User: How can a nanobody grip a largely helical surface where greasy side chains lie among charged ones that prefer water? The target is ribonuclease HII from Chloroflexota.

Target: MPFRFDGSQQYSCEHGFRLLPKTARVLPDFSIETEIANGSNLLVAGVDEVGRGTLAGPVVAAAAILPGPVPTEYKELVNDSKLLSAAQREKAFAWLIDWCVGYGVGACTSDEIDSMGIVPATRQAMSRAIAELEPPPDHLLIDAVELGAVAIPQTSMIRADSRSQSAAAASIIAKVTRDKLMVSVFDVEYPGYGFAAHKGYGTAGHISALKKLGASPIHRHSFKPVAVVLGTSD

Starting nanobody: QVQLVESGGGLVQPGGSLRLSCVDSRSISNILASNWYRQAPGKERELVAALISSGRTSYADSVKGRFTISRDNAKNTVYLQMRDLKPEDTAVYYCNLFLGGPSLQFPWGQGTQVTVSS

Computed backbone of the complex, before any changes:
Amino acid sequence: MPFRFDGSQQYSCEHGFRLLPKTARVLPDFSIETEIANGSNLLVAGVDEVGRGTLAGPVVAAAAILPGPVPTEYKELVNDSKLLSAAQREKAFAWLIDWCVGYGVGACTSDEIDSMGIVPATRQAMSRAIAELEPPPDHLLIDAVELGAVAIPQTSMIRADSRSQSAAAASIIAKVTRDKLMVSVFDVEYPGYGFAAHKGYGTAGHISALKKLGASPIHRHSFKPVAVVLGTSD
Amino acid sequence: QVQLVESGGGLVQPGGSLRLSCVDSRSISNILASNWYRQAPGKERELVAALISSGRTSYADSVKGRFTISRDNAKNTVYLQMRDLKPEDTAVYYCNLFLGGPSLQFPWGQGTQVTVSS
């Protein structure tokens, strides 16, 4: 029995109650990109970041230019990276890096974050990601951030990665790239913190490891939980 | 602009050995990690071996003691020495570099097929 709970599912209970759609959230689409282009050949890049809130590792941003609307078979995979399983993100990533017109990844290290602060470092990571795009974009779609030092026209919007397929693609690329860095590089280099599992976020296990081992070279010394361990937070 | 070319795959009997090679097209500095992944039909791509810039290595549990990753910087080549091969090792093997710096790059090779069957 097909089911739909599209505001009338209760009335379709001739065979029982219609179930609510389990993923009744709106998928990102390409309508914003199409509206910006307005019939011309503009290259629109989505931009997003990951790792602003982690206690360790870089903040990573990505920028992605899509050739058009995501094909039907991939629409559910090109979604806000936080709504995907790790397996879904990996599948989406593998397809996107082949399908995108271009993408770029930029980062700011924990040392850069400590030096300039997390907000300027995030903007710098985004600028670095945009600078890697080939071809360069004509317009940027960015989640709730304006890049004042970047001359490219911009649309800044809240929850861009849940509304724009371009921003959703960027979110996936940034997340998969940063996760691979934390798993395949930093967890190997600095064992015992649990980086492969928590990706640097401040889980109970991470805080316990910080207290036991102290801060590693990739910990953000200016972040309060790390500063407390180092004895510099007062 | 980085191009990675894998070679050394092929058909081998269980218990056999193969050495995979991955040549980068340029003398790359700032390599954070050299990696081998594999993907069996209908399965997800998985990290098999990693060699980070410090010289430390990491291996998937399924290949520990049988596979060895190494790099020859003079030849710009990453190797995966595979010994005691099993049918479950059948997959396309991909090399991958993780490049550091202000822009992270994560180039992939096109893959080389390894088939283990009697």

Expert: It has to cover the nonpolar surface while leaving the charges solvated or paired. All structures and outcomes here are computed predictions of the interface, not measurements. Numbering runs sequentially along each chain, without an antibody scheme.

User: In CDR1, Leu32 rests against target Val185. What does L32Y do?

Expert: The prediction is about level, so the start remains the running best. Tyr32 reaches target Leu181 and Phe186 as well as Val185, but the wider contact brings no evident benefit.

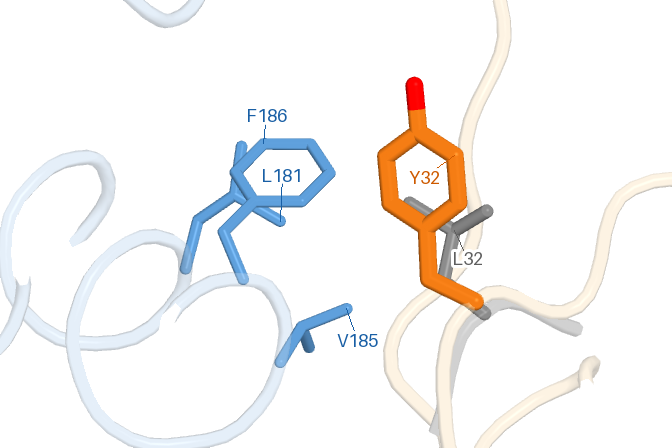
L32Y beside target Leu181, Val185 and Phe186, with the old side chain gray, the new one orange and the target blue. Throughout, dashed lines are the polar contacts of just the one model drawn; only those that persist from model to model count as bonds in the text.

User: Ser103 in CDR3 hydrogen-bonds to target Glu132. What about S103V?

Expert: It comes out ahead in the prediction and becomes the running best. Val103 still touches Glu132, although both this position and binder Gln105 lose their hydrogen bonds to it. Those bonds may barely repay the cost of displacing water.

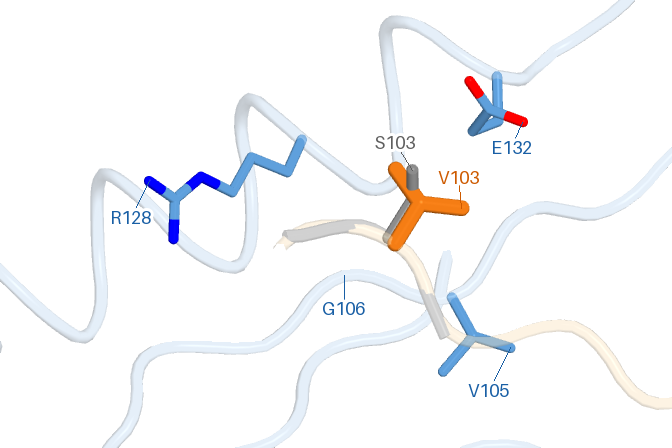
S103V with target Val105, Gly106, Arg128 and Glu132.

User: Ile52 in CDR2 contacts target Val185 and Val188, while Val103 meets target Glu132. How does I52F+V103G fare?

Expert: This design is more likely to bind, by the model, and both changes carry forward. The pose shifts: Phe52 spans both valines and target Glu189, while Gly103 only grazes the target. Binder Ala33 gains Val185, and binder Arg56 trades Val188 for target Tyr190 and the Glu189 backbone. Binder Pro102 loses its backbone bond to target Ala107. The ring may cover the helix better, but neither change can be credited alone.

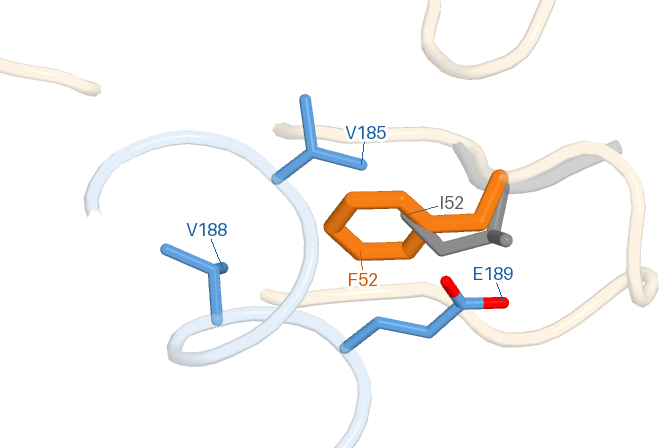
I52F near target Val185, Val188 and Glu189, with the old binder overlaid on the new pose.

User: With Phe52 on that patch, and CDR3's Leu104 against target Val105 and Thr177, what follows from F52S+L104Q?

Expert: It falls far behind in the prediction, with no reliable pose. Making two nonpolar contacts polar probably removes useful burial, though their shares cannot be separated.

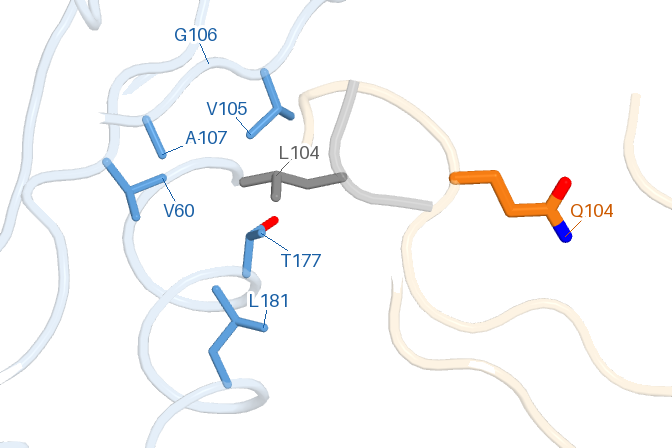
L104Q overlaid on the earlier pose, near target Val105, Ala107, Thr177 and Leu181.

User: Leu32 now just brushes target Leu181 and Val185, and Phe52 covers Val185, Val188 and Glu189. And L32I+F52Y?

Expert: By the model, binding is far less likely. In a shifted pose, Ile32 meets Val185, and Tyr52 hydrogen-bonds to the backbone of target Ser184. Binder Arg56 leaves Glu189 and Tyr190 for the Val188 backbone. The rearrangement may cost more than the new bonds return, and either change could be responsible.

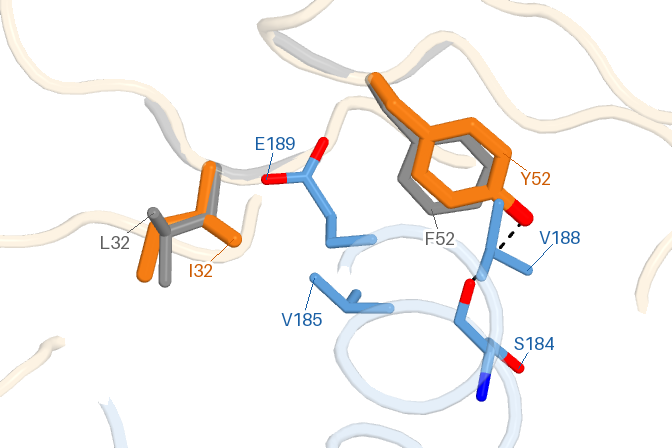
L32I+F52Y near target Ser184, Val185, Val188 and Glu189, with the old binder overlaid on the new pose.

User: CDR2's Ser54 hydrogen-bonds to target Glu189, and CDR3's Pro102 leans on target Glu132. What comes of S54Y+P102Q?

Expert: The design lands far behind, and the model cannot settle on a pose. Tyrosine may crowd the serine's site, or glutamine may loosen the loop; the pair leaves this open.

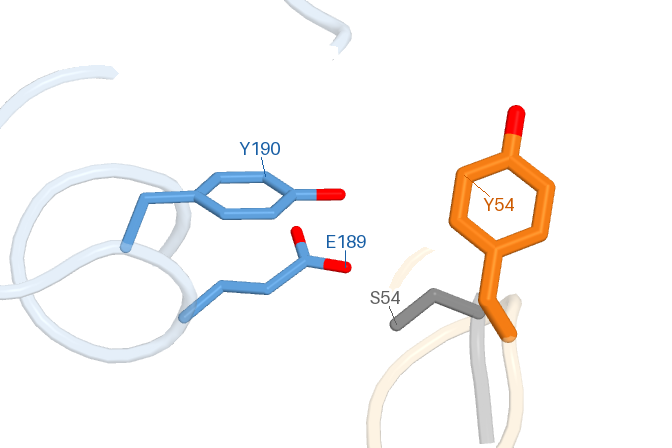
S54Y overlaid on the earlier pose, near target Glu189 and Tyr190.

User: CDR3's Phe98 lies against target Lys180, Ser184 and Val185. What happens with F98W?

Expert: The prediction puts it far behind. Trp98 reaches target Phe3 and Leu181, but the pose moves, separating binder Leu104 from target Thr177 and binder Phe106 from Lys180. The larger ring seems to unseat its neighbours.

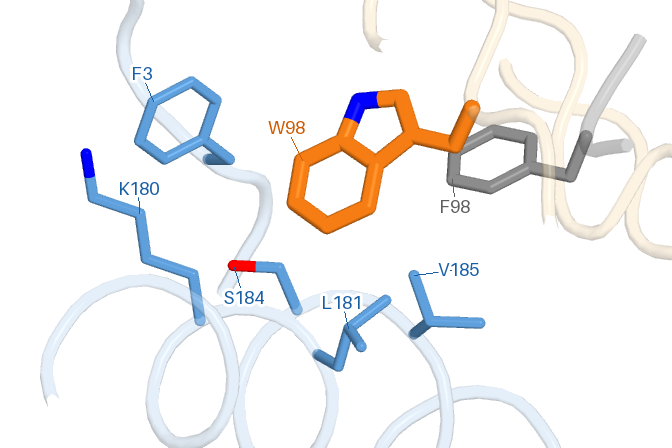
F98W with target Phe3, Lys180, Leu181, Ser184 and Val185.

User: Returning to Phe52, over target Val185, Val188 and Glu189, what does F52Y do alone?

Expert: It is much less likely to bind, by the model. Tyr52 touches the same three residues, but binder Ser54 and Arg56 settle against Glu189, and Arg56 loses target Tyr190. The added hydroxyl may be hard to accommodate at this mostly nonpolar patch.

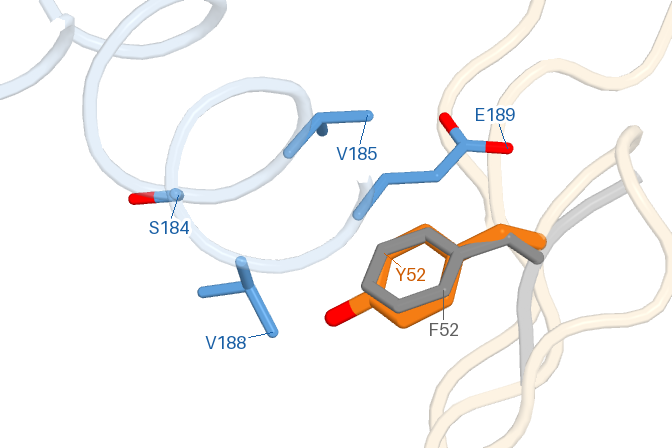
F52Y beside target Ser184, Val185, Val188 and Glu189.

User: Phe106 in CDR3 covers target Thr177, Lys180 and Leu181. How about F106S?

Expert: It comes out far behind in the prediction. Ser106 makes no lasting contact, and binder Leu104 exchanges target Val105 for Leu181. Serine is probably too short and polar to shield the leucine and the lysine's hydrocarbon stem.

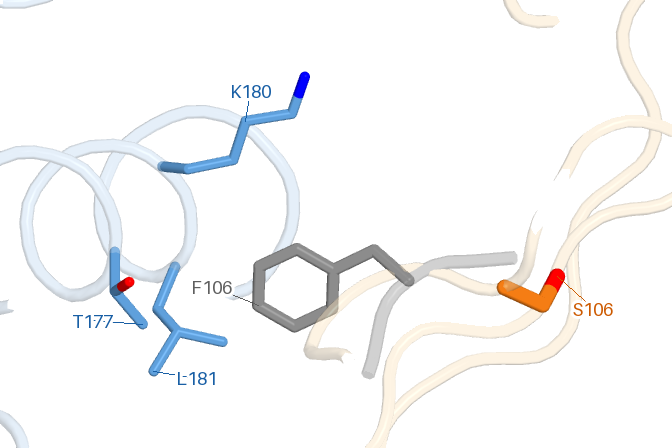
F106S with target Thr177, Lys180 and Leu181.

User: And P102G, where the proline meets target Glu132?

Expert: Binding becomes far less likely, by the model. Gly102 only skims target Val105, Gly106, Arg128 and Glu132. Proline restricts the backbone, so glycine may leave the loop costlier to hold in place.

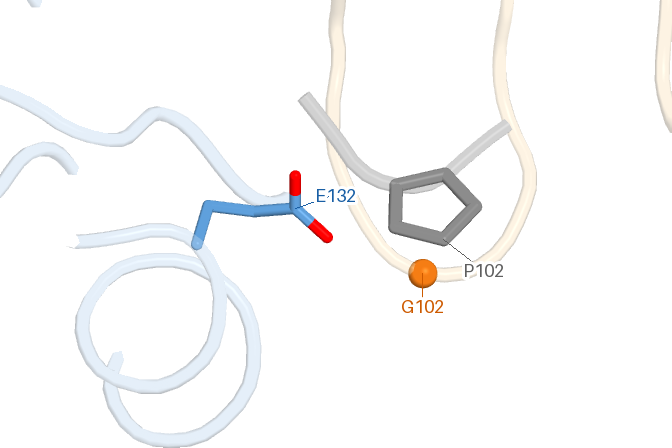
P102G beside target Glu132.

User: Its neighbour Gly103 lightly touches target Val105 and Glu132. What does G103N give?

Expert: That design trails the running best in the prediction. Asn103 makes only faint contacts, and binder Phe106 loses target Leu181. As with serine earlier, a polar side chain here may give up water for little return.

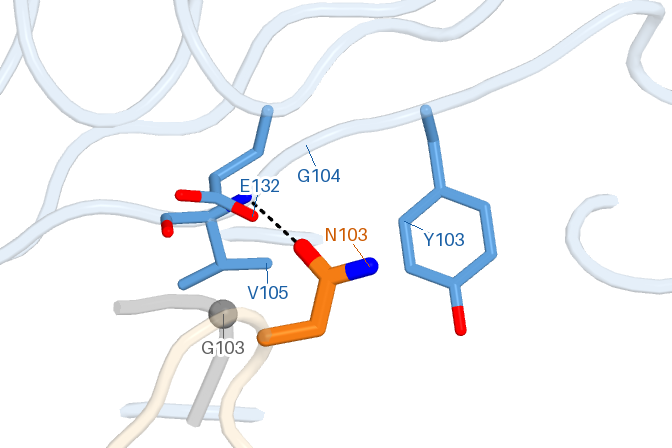
G103N near target Tyr103, Gly104, Val105 and Glu132.

User: Ala33 in CDR1 sits against target Val185. What is the effect of A33G?

Expert: The model finds it far less likely to bind and offers no dependable pose. The methyl group may fill a small gap against the valine, steady the backbone, or both.

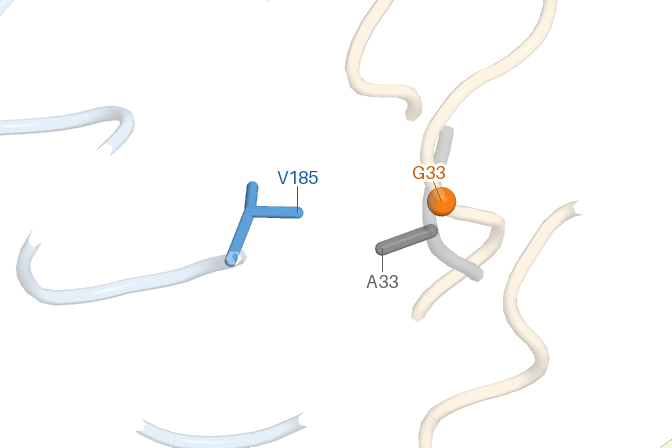
A33G beside target Val185.

User: Back at Phe98, against target Lys180, Ser184 and Val185, how does F98L compare?

Expert: It drops far behind in the prediction, with its placement uncertain. Taken with tryptophan, this suggests a site fitted to phenylalanine's size and flat shape, where being nonpolar is not enough.

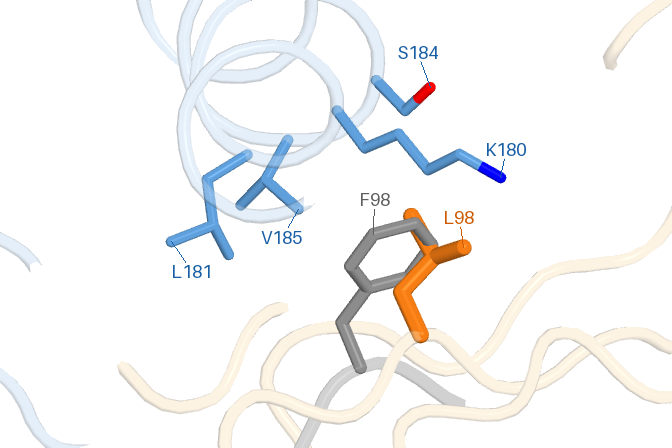
F98L with target Lys180, Leu181, Ser184 and Val185.

User: Ser54 offers its hydroxyl to target Glu189. What about S54A?

Expert: By the model, it is much less likely to bind. Ala54 touches Glu189 and bonds to it through the backbone, while binder Arg56 loses target Tyr190. The backbone bond apparently cannot replace the hydroxyl's pairing with the carboxylate.

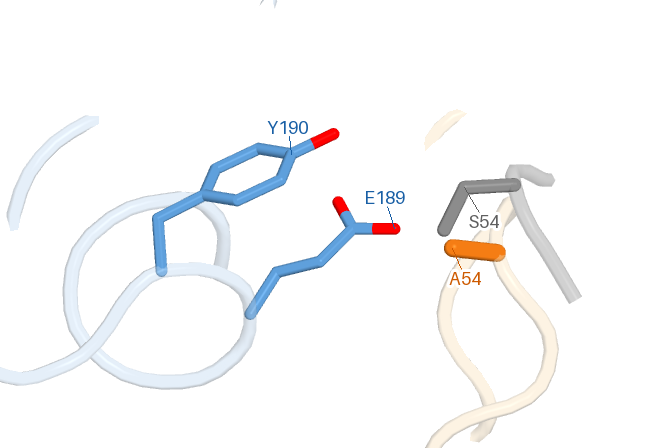
S54A beside target Glu189 and Tyr190.

User: Asn35 in CDR1 has no consistent contact with the target. What does N35T do?

Expert: It comes out ahead in the prediction and is kept. Thr35 has no consistent contact either, but binder Leu104 gains target Gly106 and Leu181. The effect may be indirect; the contacts do not show how it arises.

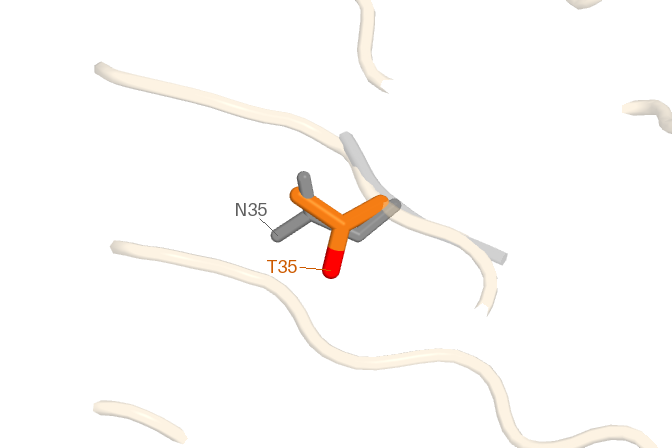
N35T, with no target residue near enough to be drawn.

User: Which design is best overall?

Expert: The one carrying N35T+I52F+S103G, which is far ahead of the start in the prediction and has a confidently modelled interface.

Final nanobody: QVQLVESGGGLVQPGGSLRLSCVDSRSISNILASTWYRQAPGKERELVAALFSSGRTSYADSVKGRFTISRDNAKNTVYLQMRDLKPEDTAVYYCNLFLGGPGLQFPWGQGTQVTVSS

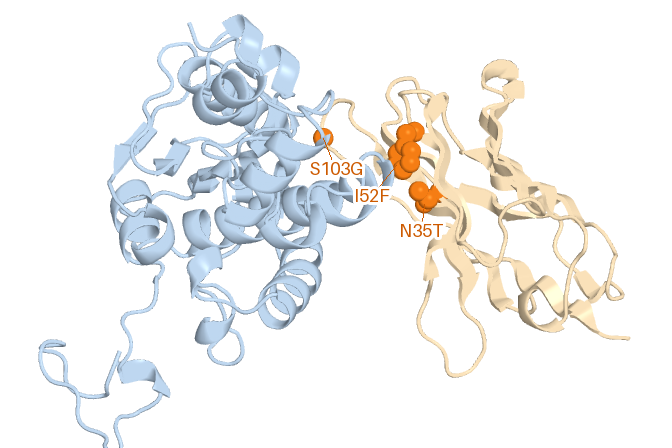
The final complex, with the target pale blue, the binder pale orange and the side chains that differ from the start as orange spheres.

User: What does this target want from a binder?

Expert: The predictions favor closely fitted nonpolar cover along the target helix from Thr177 to Glu189. Binder Phe52 and Ala33 meet Val185, Phe98 and Phe106 lie against Lys180, and Leu104 bridges the helix and the target strand around Val105. At the polar edge, they favor binder Ser54 bonding to Glu189 and Arg56 reaching target Tyr190.

In supporting roles, they favor binder Pro102 and Thr35, with Gly103 preferred to asparagine. They disfavor enlarging or shrinking Phe98, adding a hydroxyl to Phe52, removing the one on Ser54, replacing Phe106 with serine, and putting glycine at 33 or 102. Fit appears to matter more here than extra contacts or hydrogen bonds.